The target was a DUF5050 domain-containing protein from Butyrivibrio crossotus, and the sequence used may represent just one of its domains.

Target sequence: MGVTAINVERIWLVKDKILYSKADEEKLYIMSIDGNNKELLMDNVEPVQVNSDDTYICILDSKRKVYVIEENGFKYIGEYDIEDNENLMGPDKGNLYFTTFNENGIDVRKISIT

Starting antibody Fv: VH: QVQLQESGAEVMKPGASVKISCKATGYIFTDYSMEWVKQRPGHGLEWIGEIILIIDIGYYNEKFKGKATFTADTSSNTAYMQLSSLTSEDSAVYYCARKSSKGDYWGQGTTLTVSS VL: DIELTQSPATLSVTPGDSVSLSCRASQSVKSYLHWYQQKSHESPRLLIKYASELASGIPSRFSGSGSGTDFTLSINSVETEDFGMYFCQQNYDALLTFGGGTKLEIK

In silico complex, binder last:
């Protein structure tokens, strides 16, 4: 199990919003840059990485799940498993990319979000 | 060892302001938010809010907006809560806390008495 | 706001008794419900996290159960050091709230 302890505060900037993970709460909040509109975005998640583009927000949790949210309206799209030793790249143009470093370079696994 | 040391008891008159400090030791100060809790006899525990130290932003329970203001000094690892326009309703014990699944740490409490 | 209602308000028992304390949420908090103990003249101490997970250093006579809106803290064979106040607290919502508390006192 590639569990990364989420024992510290984490933030990510997504356009004009802040995504916020309070240490060890198993939740992800979203709020205005000034902090005034803090809301629960997702529960039962231990976020360790957030990637986004103009369309999607992708959240990697410590349990090797990738959750995808459509940025407009913050609509939950789905979840995907990430393999041991894969790294989350993307989203980009409707796809997720998972990369693995090995002796021959970088392998890439592509997943269509929809 | 994580420790939170609050400032000493305060006796204040109505209309005044007070600033309660909470000095943190034993961990990286900005890795965790600092929370503030009010305890008044007969009213239990009330969450006042938190300061998210990594971005220096306070989030307040609506009941305490305009009453409480959170600040911090990262060079001294000290969080502050200022209470303004004091009334007798503000007489309470105030705690700072760093709450997490790996350890829940509380200050010793600061007793505030507001009397004329 | 998510209101937490604790019952009973006071529970008078003899050491050695086993007891259960109730906390009811006004809406589901899933498992984001935690229990605190506060002894006289002390700060609150975390007992149970996430409804049922024993906090570090807490004796095994304490246990928690429940999910959603109904939660129970159980103390098997109450010891003299267990008397004091017990609070539930939810952090499901961005606004954290506490229950009104249950006083556990010696009969």

The site spanned strands and loops. It offered hydrophobic and aromatic side chains (I11, Y20, Y29, M31, L40), lysines (K22, K27, K38) and an acidic loop (D24, E25, E26). Below, antibody residues carry HC or LC for the heavy or light chain, and residues without a chain label belong to the target. Numbering is sequential along each chain.

All structures and outcomes were computed, so each verdict reflects a predicted interface and no affinity was measured. Each mutant was built from and compared with the reference, meaning the best design up to that point.

## Mutant 1: HC S100G and LC A94D

In the starting design, HC S100 in CDR-H3 rested against D24, and LC A94 in CDR-L3 lay against Y29 and K38. The predicted effect of changing them to glycine and aspartate was strongly negative. The antibody could not be placed reliably, leaving no new contacts to interpret. A looser loop or a charge at a packed position may have been responsible.

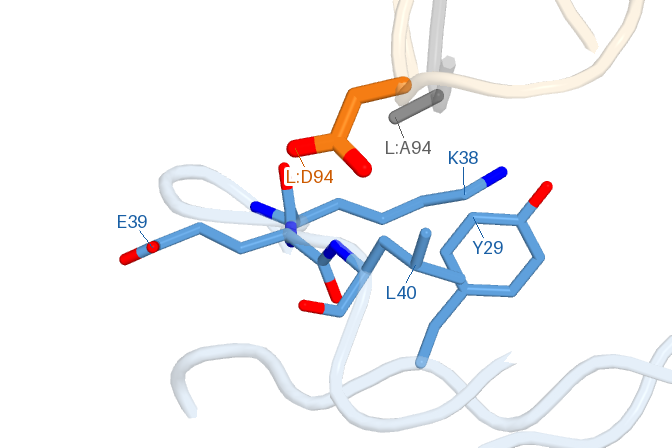
LC A94D overlaid on the reference pose near target Y29, K38 and L40, with the old side chain gray, the new one orange and target residues blue. Each close-up shows one of several predicted models, with close polar atoms joined by dashes; only those that persist from model to model count as bonds in the text.

## Mutant 2: HC D31N and LC Y32D

HC D31 in CDR-H1 touched V8 and hydrogen-bonded to E9, backbone to backbone. LC Y32 in CDR-L1 lay against K27 and D43 and bonded to the backbone of E26 and N44. The mutant was inferior by the score, and its binding mode was uncertain. Aspartate lacks tyrosine's reach and would add negative charge near D43, a plausible cost, although neither edit was tested alone.

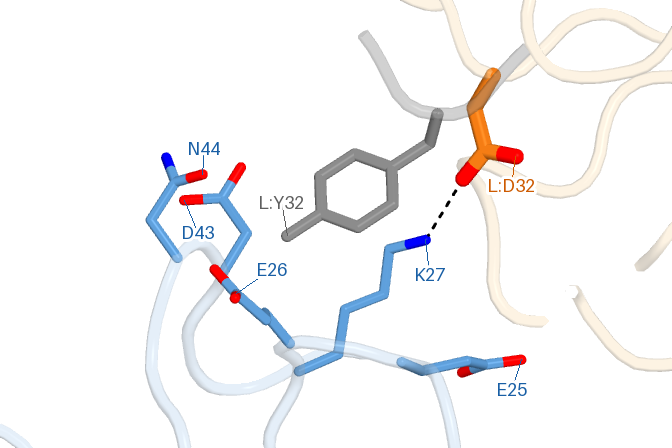
LC Y32D with target E26, K27, D43 and N44.

## Mutant 3: HC I57L and HC S101E

Both original residues contacted aspartates: HC I57 in CDR-H2 met D34, and HC S101 in CDR-H3 met D24. Together the edits were predicted to destabilize the complex. No dependable pose emerged. Glutamate may have been repelled by the acidic loop, but leucine's different branching could also have mattered.

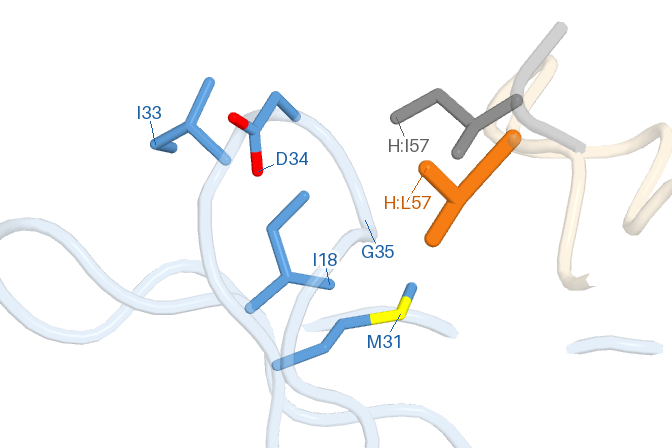
HC I57L overlaid on the reference pose near target I33, D34 and G35.

## Mutant 4: HC K99L and LC D93G

These edits removed charges at the fringe of the interface, where HC K99 in CDR-H3 grazed A23 and LC D93 in CDR-L3 grazed Y29. The pair was predicted to stabilize the complex, and this mutant became the reference.

HC L99 only brushed E25, whereas the backbone of LC G93 formed a hydrogen bond to Y29. Neighboring LC A94 lost its packing against that tyrosine. Glycine permits backbone angles that other residues disfavor and may have let the loop turn toward Y29, though the benefit could have come from either edit.

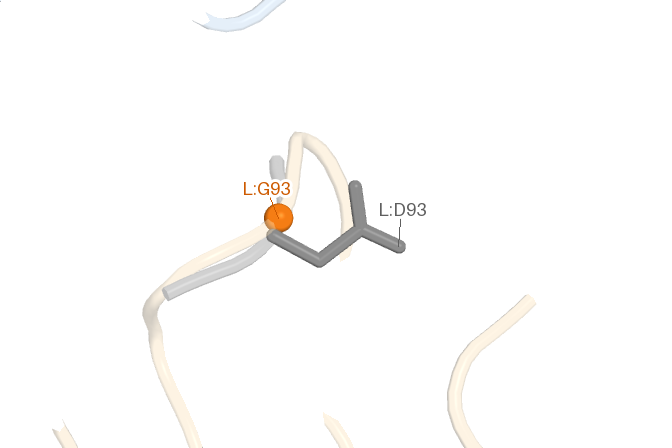
LC D93G, with no target residue near enough to be drawn.

## Mutant 5: HC I52T

HC I52 in CDR-H2 nestled against Y20 and M31. Threonine in its place had a negative predicted effect. The new residue made only glancing contact with E9 and Y20, and none with M31. Threonine keeps isoleucine's beta branch but is smaller and more polar, so this single edit suggested that the patch needed nonpolar bulk.

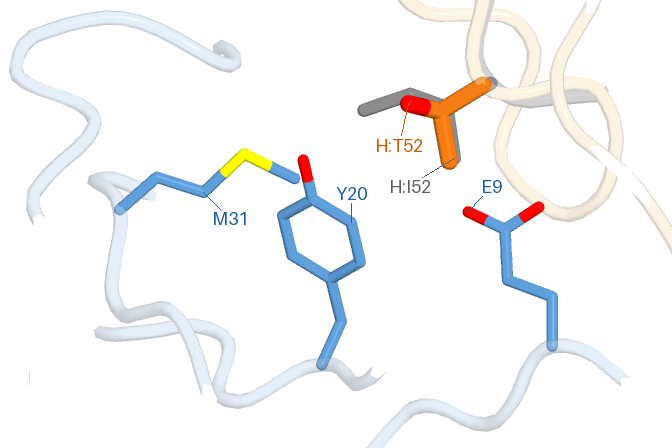
HC I52T with target E9, Y20 and M31.

## Mutant 6: HC S33R

HC S33 in CDR-H1 hydrogen-bonded to E9 through its backbone, and to E9 and Y20 through its hydroxyl. Arginine here was predicted to destabilize the complex severely, and no trustworthy arrangement was found. Although arginine complements the charge of E9, it probably could not fit where serine made its short-range bonds.

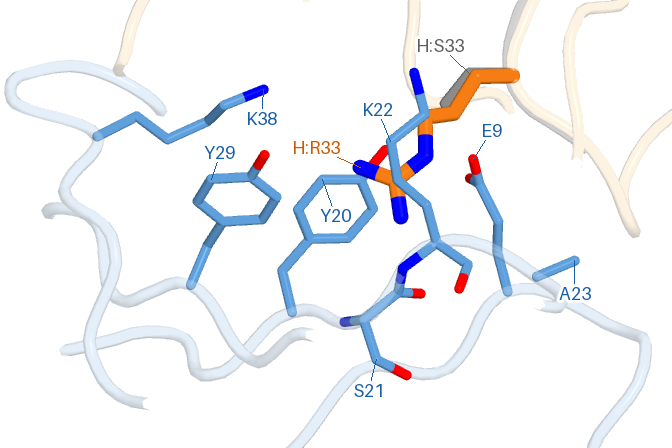
HC S33R overlaid on the reference pose among target E9, Y20, K22 and A23.

## Mutant 7: LC Y50R

LC Y50 in CDR-L2 made a hydrogen bond to the backbone of D24. The arginine mutant was superior by the score and was carried forward as the reference. In place of that bond, LC R50 formed a salt bridge with E26. A long, positive side chain likely suited this approach to the acidic loop.

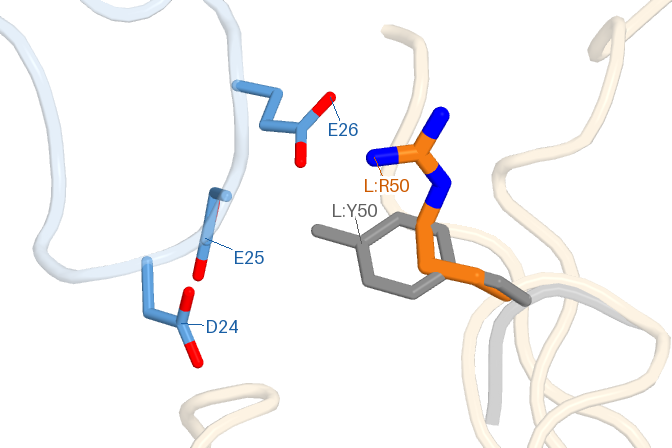
LC Y50R beside target D24, E25 and E26.

## Mutant 8: HC I57R and HC K102H

HC I57 now lay against D34 and G35, while HC K102 in CDR-H3 leaned on D24. By the score, the double mutant was far inferior. Its pose was too uncertain for contacts to explain why. Both mutants that replaced HC I57 had fared poorly, but each carried another edit, so the isoleucine's importance remained unproven.

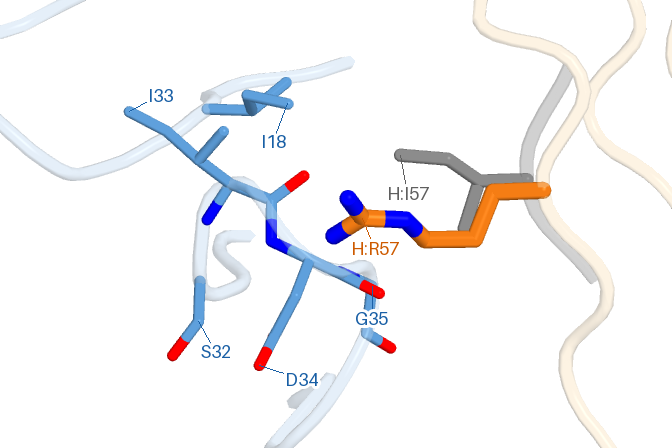
HC I57R overlaid on the reference pose near target I18, D34 and G35.

## Mutant 9: HC I55T and LC G93S

HC I55 in CDR-H2 made hydrophobic contact with I18, and LC G93 held its backbone bond to Y29. Replacing both had a large negative predicted effect.

The antibody shifted on the target. HC T55 skimmed E39 and L40, and LC S93 bonded to E79, outside the original site. Packing was also lost between HC D31 and V8, HC Y32 and A23, and HC I57 and D34. A reduced hydrophobic patch, a less pliable CDR-L3, or both may have undermined the earlier pose.

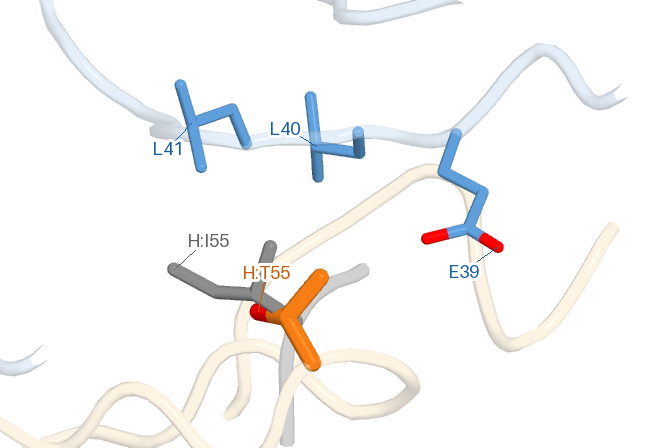
HC I55T near target E39, L40 and L41, with the reference antibody overlaid on the mutant's pose.

## Mutant 10: HC S100N

In this reference, HC S100 made only faint contact with A23 and E25. The predicted effect of asparagine was neutral, and the edit was not kept. HC N100 touched the same residues just as lightly, suggesting that there was room for a larger polar group but little for it to gain.

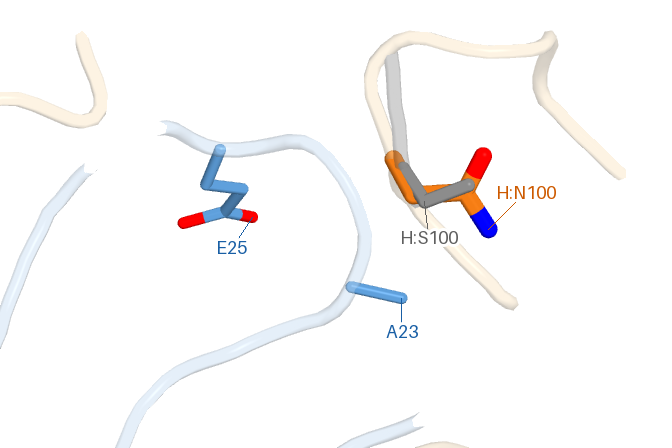
HC S100N with target A23 and E25.

## Mutant 11: HC L99Q and LC N91W

HC L99 scarcely reached E25. LC N91 in CDR-L3 was more engaged, bonding to E25 through its side chain and to K27 and Y29 through its backbone. The combination proved inferior by the score.

HC Q99 had no lasting target contact. LC W91 pressed against E25 and K27 but retained only the backbone bond to K27. Elsewhere, HC I54 gained packing with I11 and LC A94 with Y29, while HC S101 and HC K102 lost contacts with D24 and LC G93 lost its bond to Y29. The added packing apparently did not repay the disrupted hydrogen bonds, though the glutamine may have shared the blame.

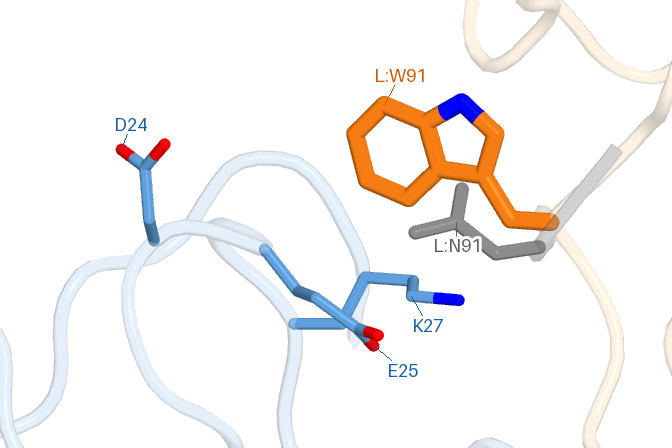
LC N91W with target D24, E25 and K27.

## Mutant 12: HC D31E and LC A94N

HC D31 still touched V8 and paired with the backbone of E9. LC A94 sat against K38 and bonded to it through its own backbone. Enlarging both residues was predicted to destabilize the complex.

HC E31 merely grazed A23, and LC N94 bonded to the backbone of K38. HC Y32 gained a hydrogen bond to D24, but HC S33 lost its bonds to E9 and HC I57 left D34. Disengagement of CDR-H1 from V8 and E9 was a likely cost, whichever edit caused it.

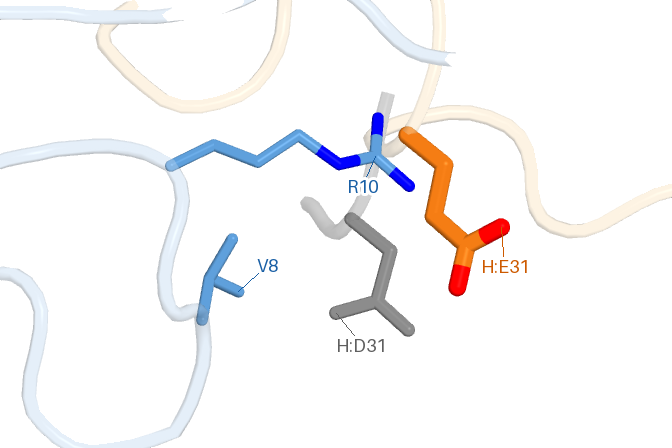
HC D31E with target V8 and R10.

## Mutant 13: HC I55T and LC Y92F

HC I55 contacted I18, while LC Y92 in CDR-L3 lay across L40 and D43 and hydrogen-bonded to the latter. The mutant was markedly inferior by the score, with no reliable placement on the target. Phenylalanine lacks the hydroxyl needed for that bond. HC I55T had also appeared in mutant 9, which cast suspicion on it without isolating its effect.

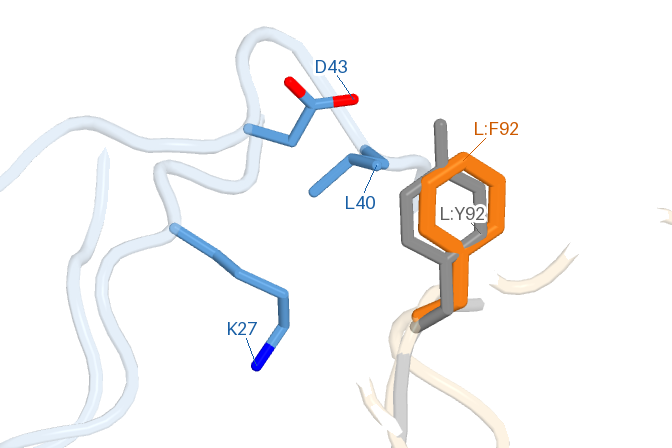
LC Y92F overlaid on the reference pose near target K27, L40 and D43.

## Mutant 14: HC K102E and HC G103S

In CDR-H3, HC K102 rested on D24, and HC G103 had no persistent contact with the target. The predicted effect of the two edits was positive, making this mutant the reference.

HC E102 still lay against D24, and HC S103 remained unengaged. HC I54 gained packing with I11, and HC S101 traded its bond to the D24 backbone for packing against E25. HC I57 lost contact with D34, and the salt bridge from LC R50 to E26 disappeared. These contacts did not readily explain the gain, especially with a glutamate beside an acidic loop. An indirect change in CDR-H3 shape was one possibility.

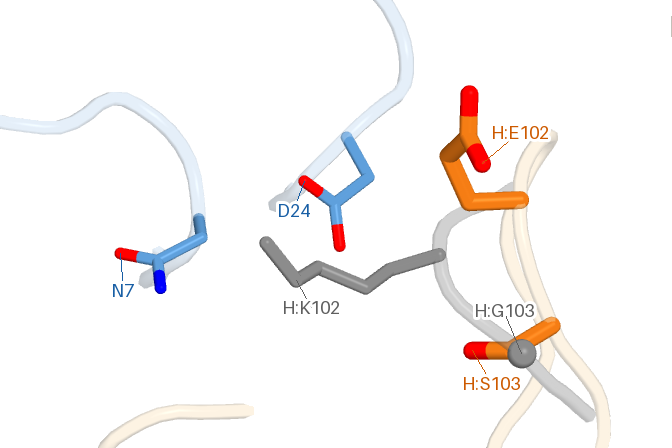
HC K102E and HC G103S with target N7 and D24.

## Mutant 15: HC S100N

Within the edited CDR-H3, HC S100 lightly touched A23, D24 and E25. Asparagine left the design about level by the score, so the reference stood. This time HC N100 bonded to the backbone of A23 and packed against A23 and E25. HC I57 gained contact with G35, but HC I54 parted from I11, so gains and losses may have canceled.

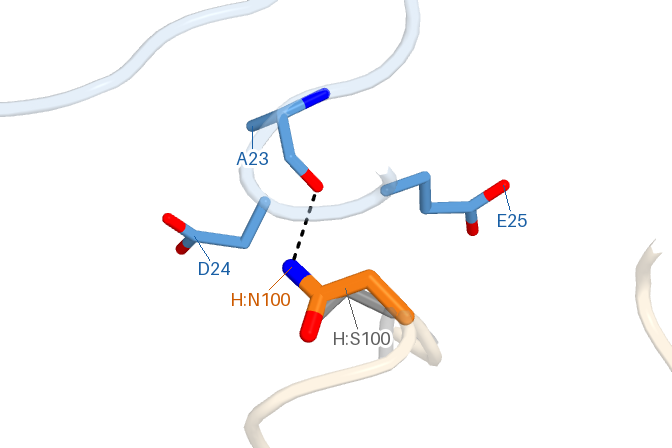
HC S100N with target A23, D24 and E25.

## The resulting design and its lessons

Mutant 14 was the best design overall, carrying HC K99L, HC K102E, HC G103S, LC Y50R and LC D93G. It was far superior to the start by the score, although its interface was predicted with only moderate confidence.

Final sequence: VH: QVQLQESGAEVMKPGASVKISCKATGYIFTDYSMEWVKQRPGHGLEWIGEIILIIDIGYYNEKFKGKATFTADTSSNTAYMQLSSLTSEDSAVYYCARLSSESDYWGQGTTLTVSS VL: DIELTQSPATLSVTPGDSVSLSCRASQSVKSYLHWYQQKSHESPRLLIKRASELASGIPSRFSGSGSGTDFTLSINSVETEDFGMYFCQQNYGALLTFGGGTKLEIK

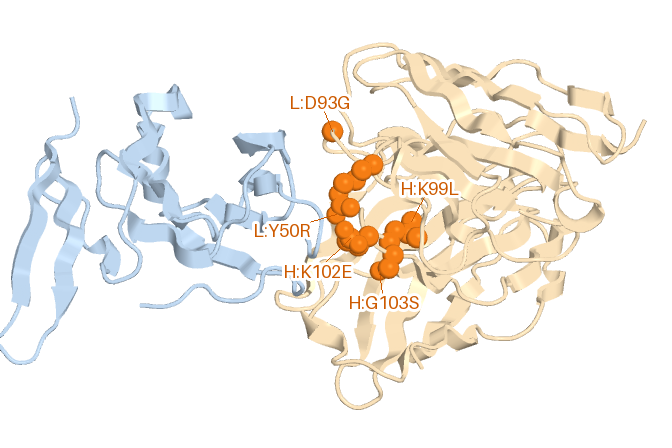
The whole final complex, with the target pale blue, the antibody pale orange and side chains that differ from the start as orange spheres.

On the heavy chain, the predictions favored nonpolar bulk in CDR-H2, with HC I52 against Y20 and M31, HC I54 against I11, and HC I55 against I11 and I18. Beside this patch, they favored a small hydrogen-bonding residue, HC S33, at E9 and Y20, with HC D31 along V8 and E9. HC E35 and HC E50 formed salt bridges to K22, and the latter also to K38, but neither was varied.

On the light chain, the favored designs kept LC Y32 and LC Y92, which combined aromatic packing with hydrogen bonding around D43. Compact LC N91, LC G93 and LC A94 presented their backbones to K27, Y29 and K38. LC Y50R was the only edit predicted to help on its own, although its salt bridge did not persist. The other retained edits were supported only as pairs, and HC position 100 accepted serine or asparagine.

The predictions argued most directly against arginine at HC position 33 and threonine at HC position 52. With less certainty, because those edits came in pairs, they also disfavored making HC I55 polar, replacing LC Y32 or LC Y92, and enlarging the compact residues of CDR-L3.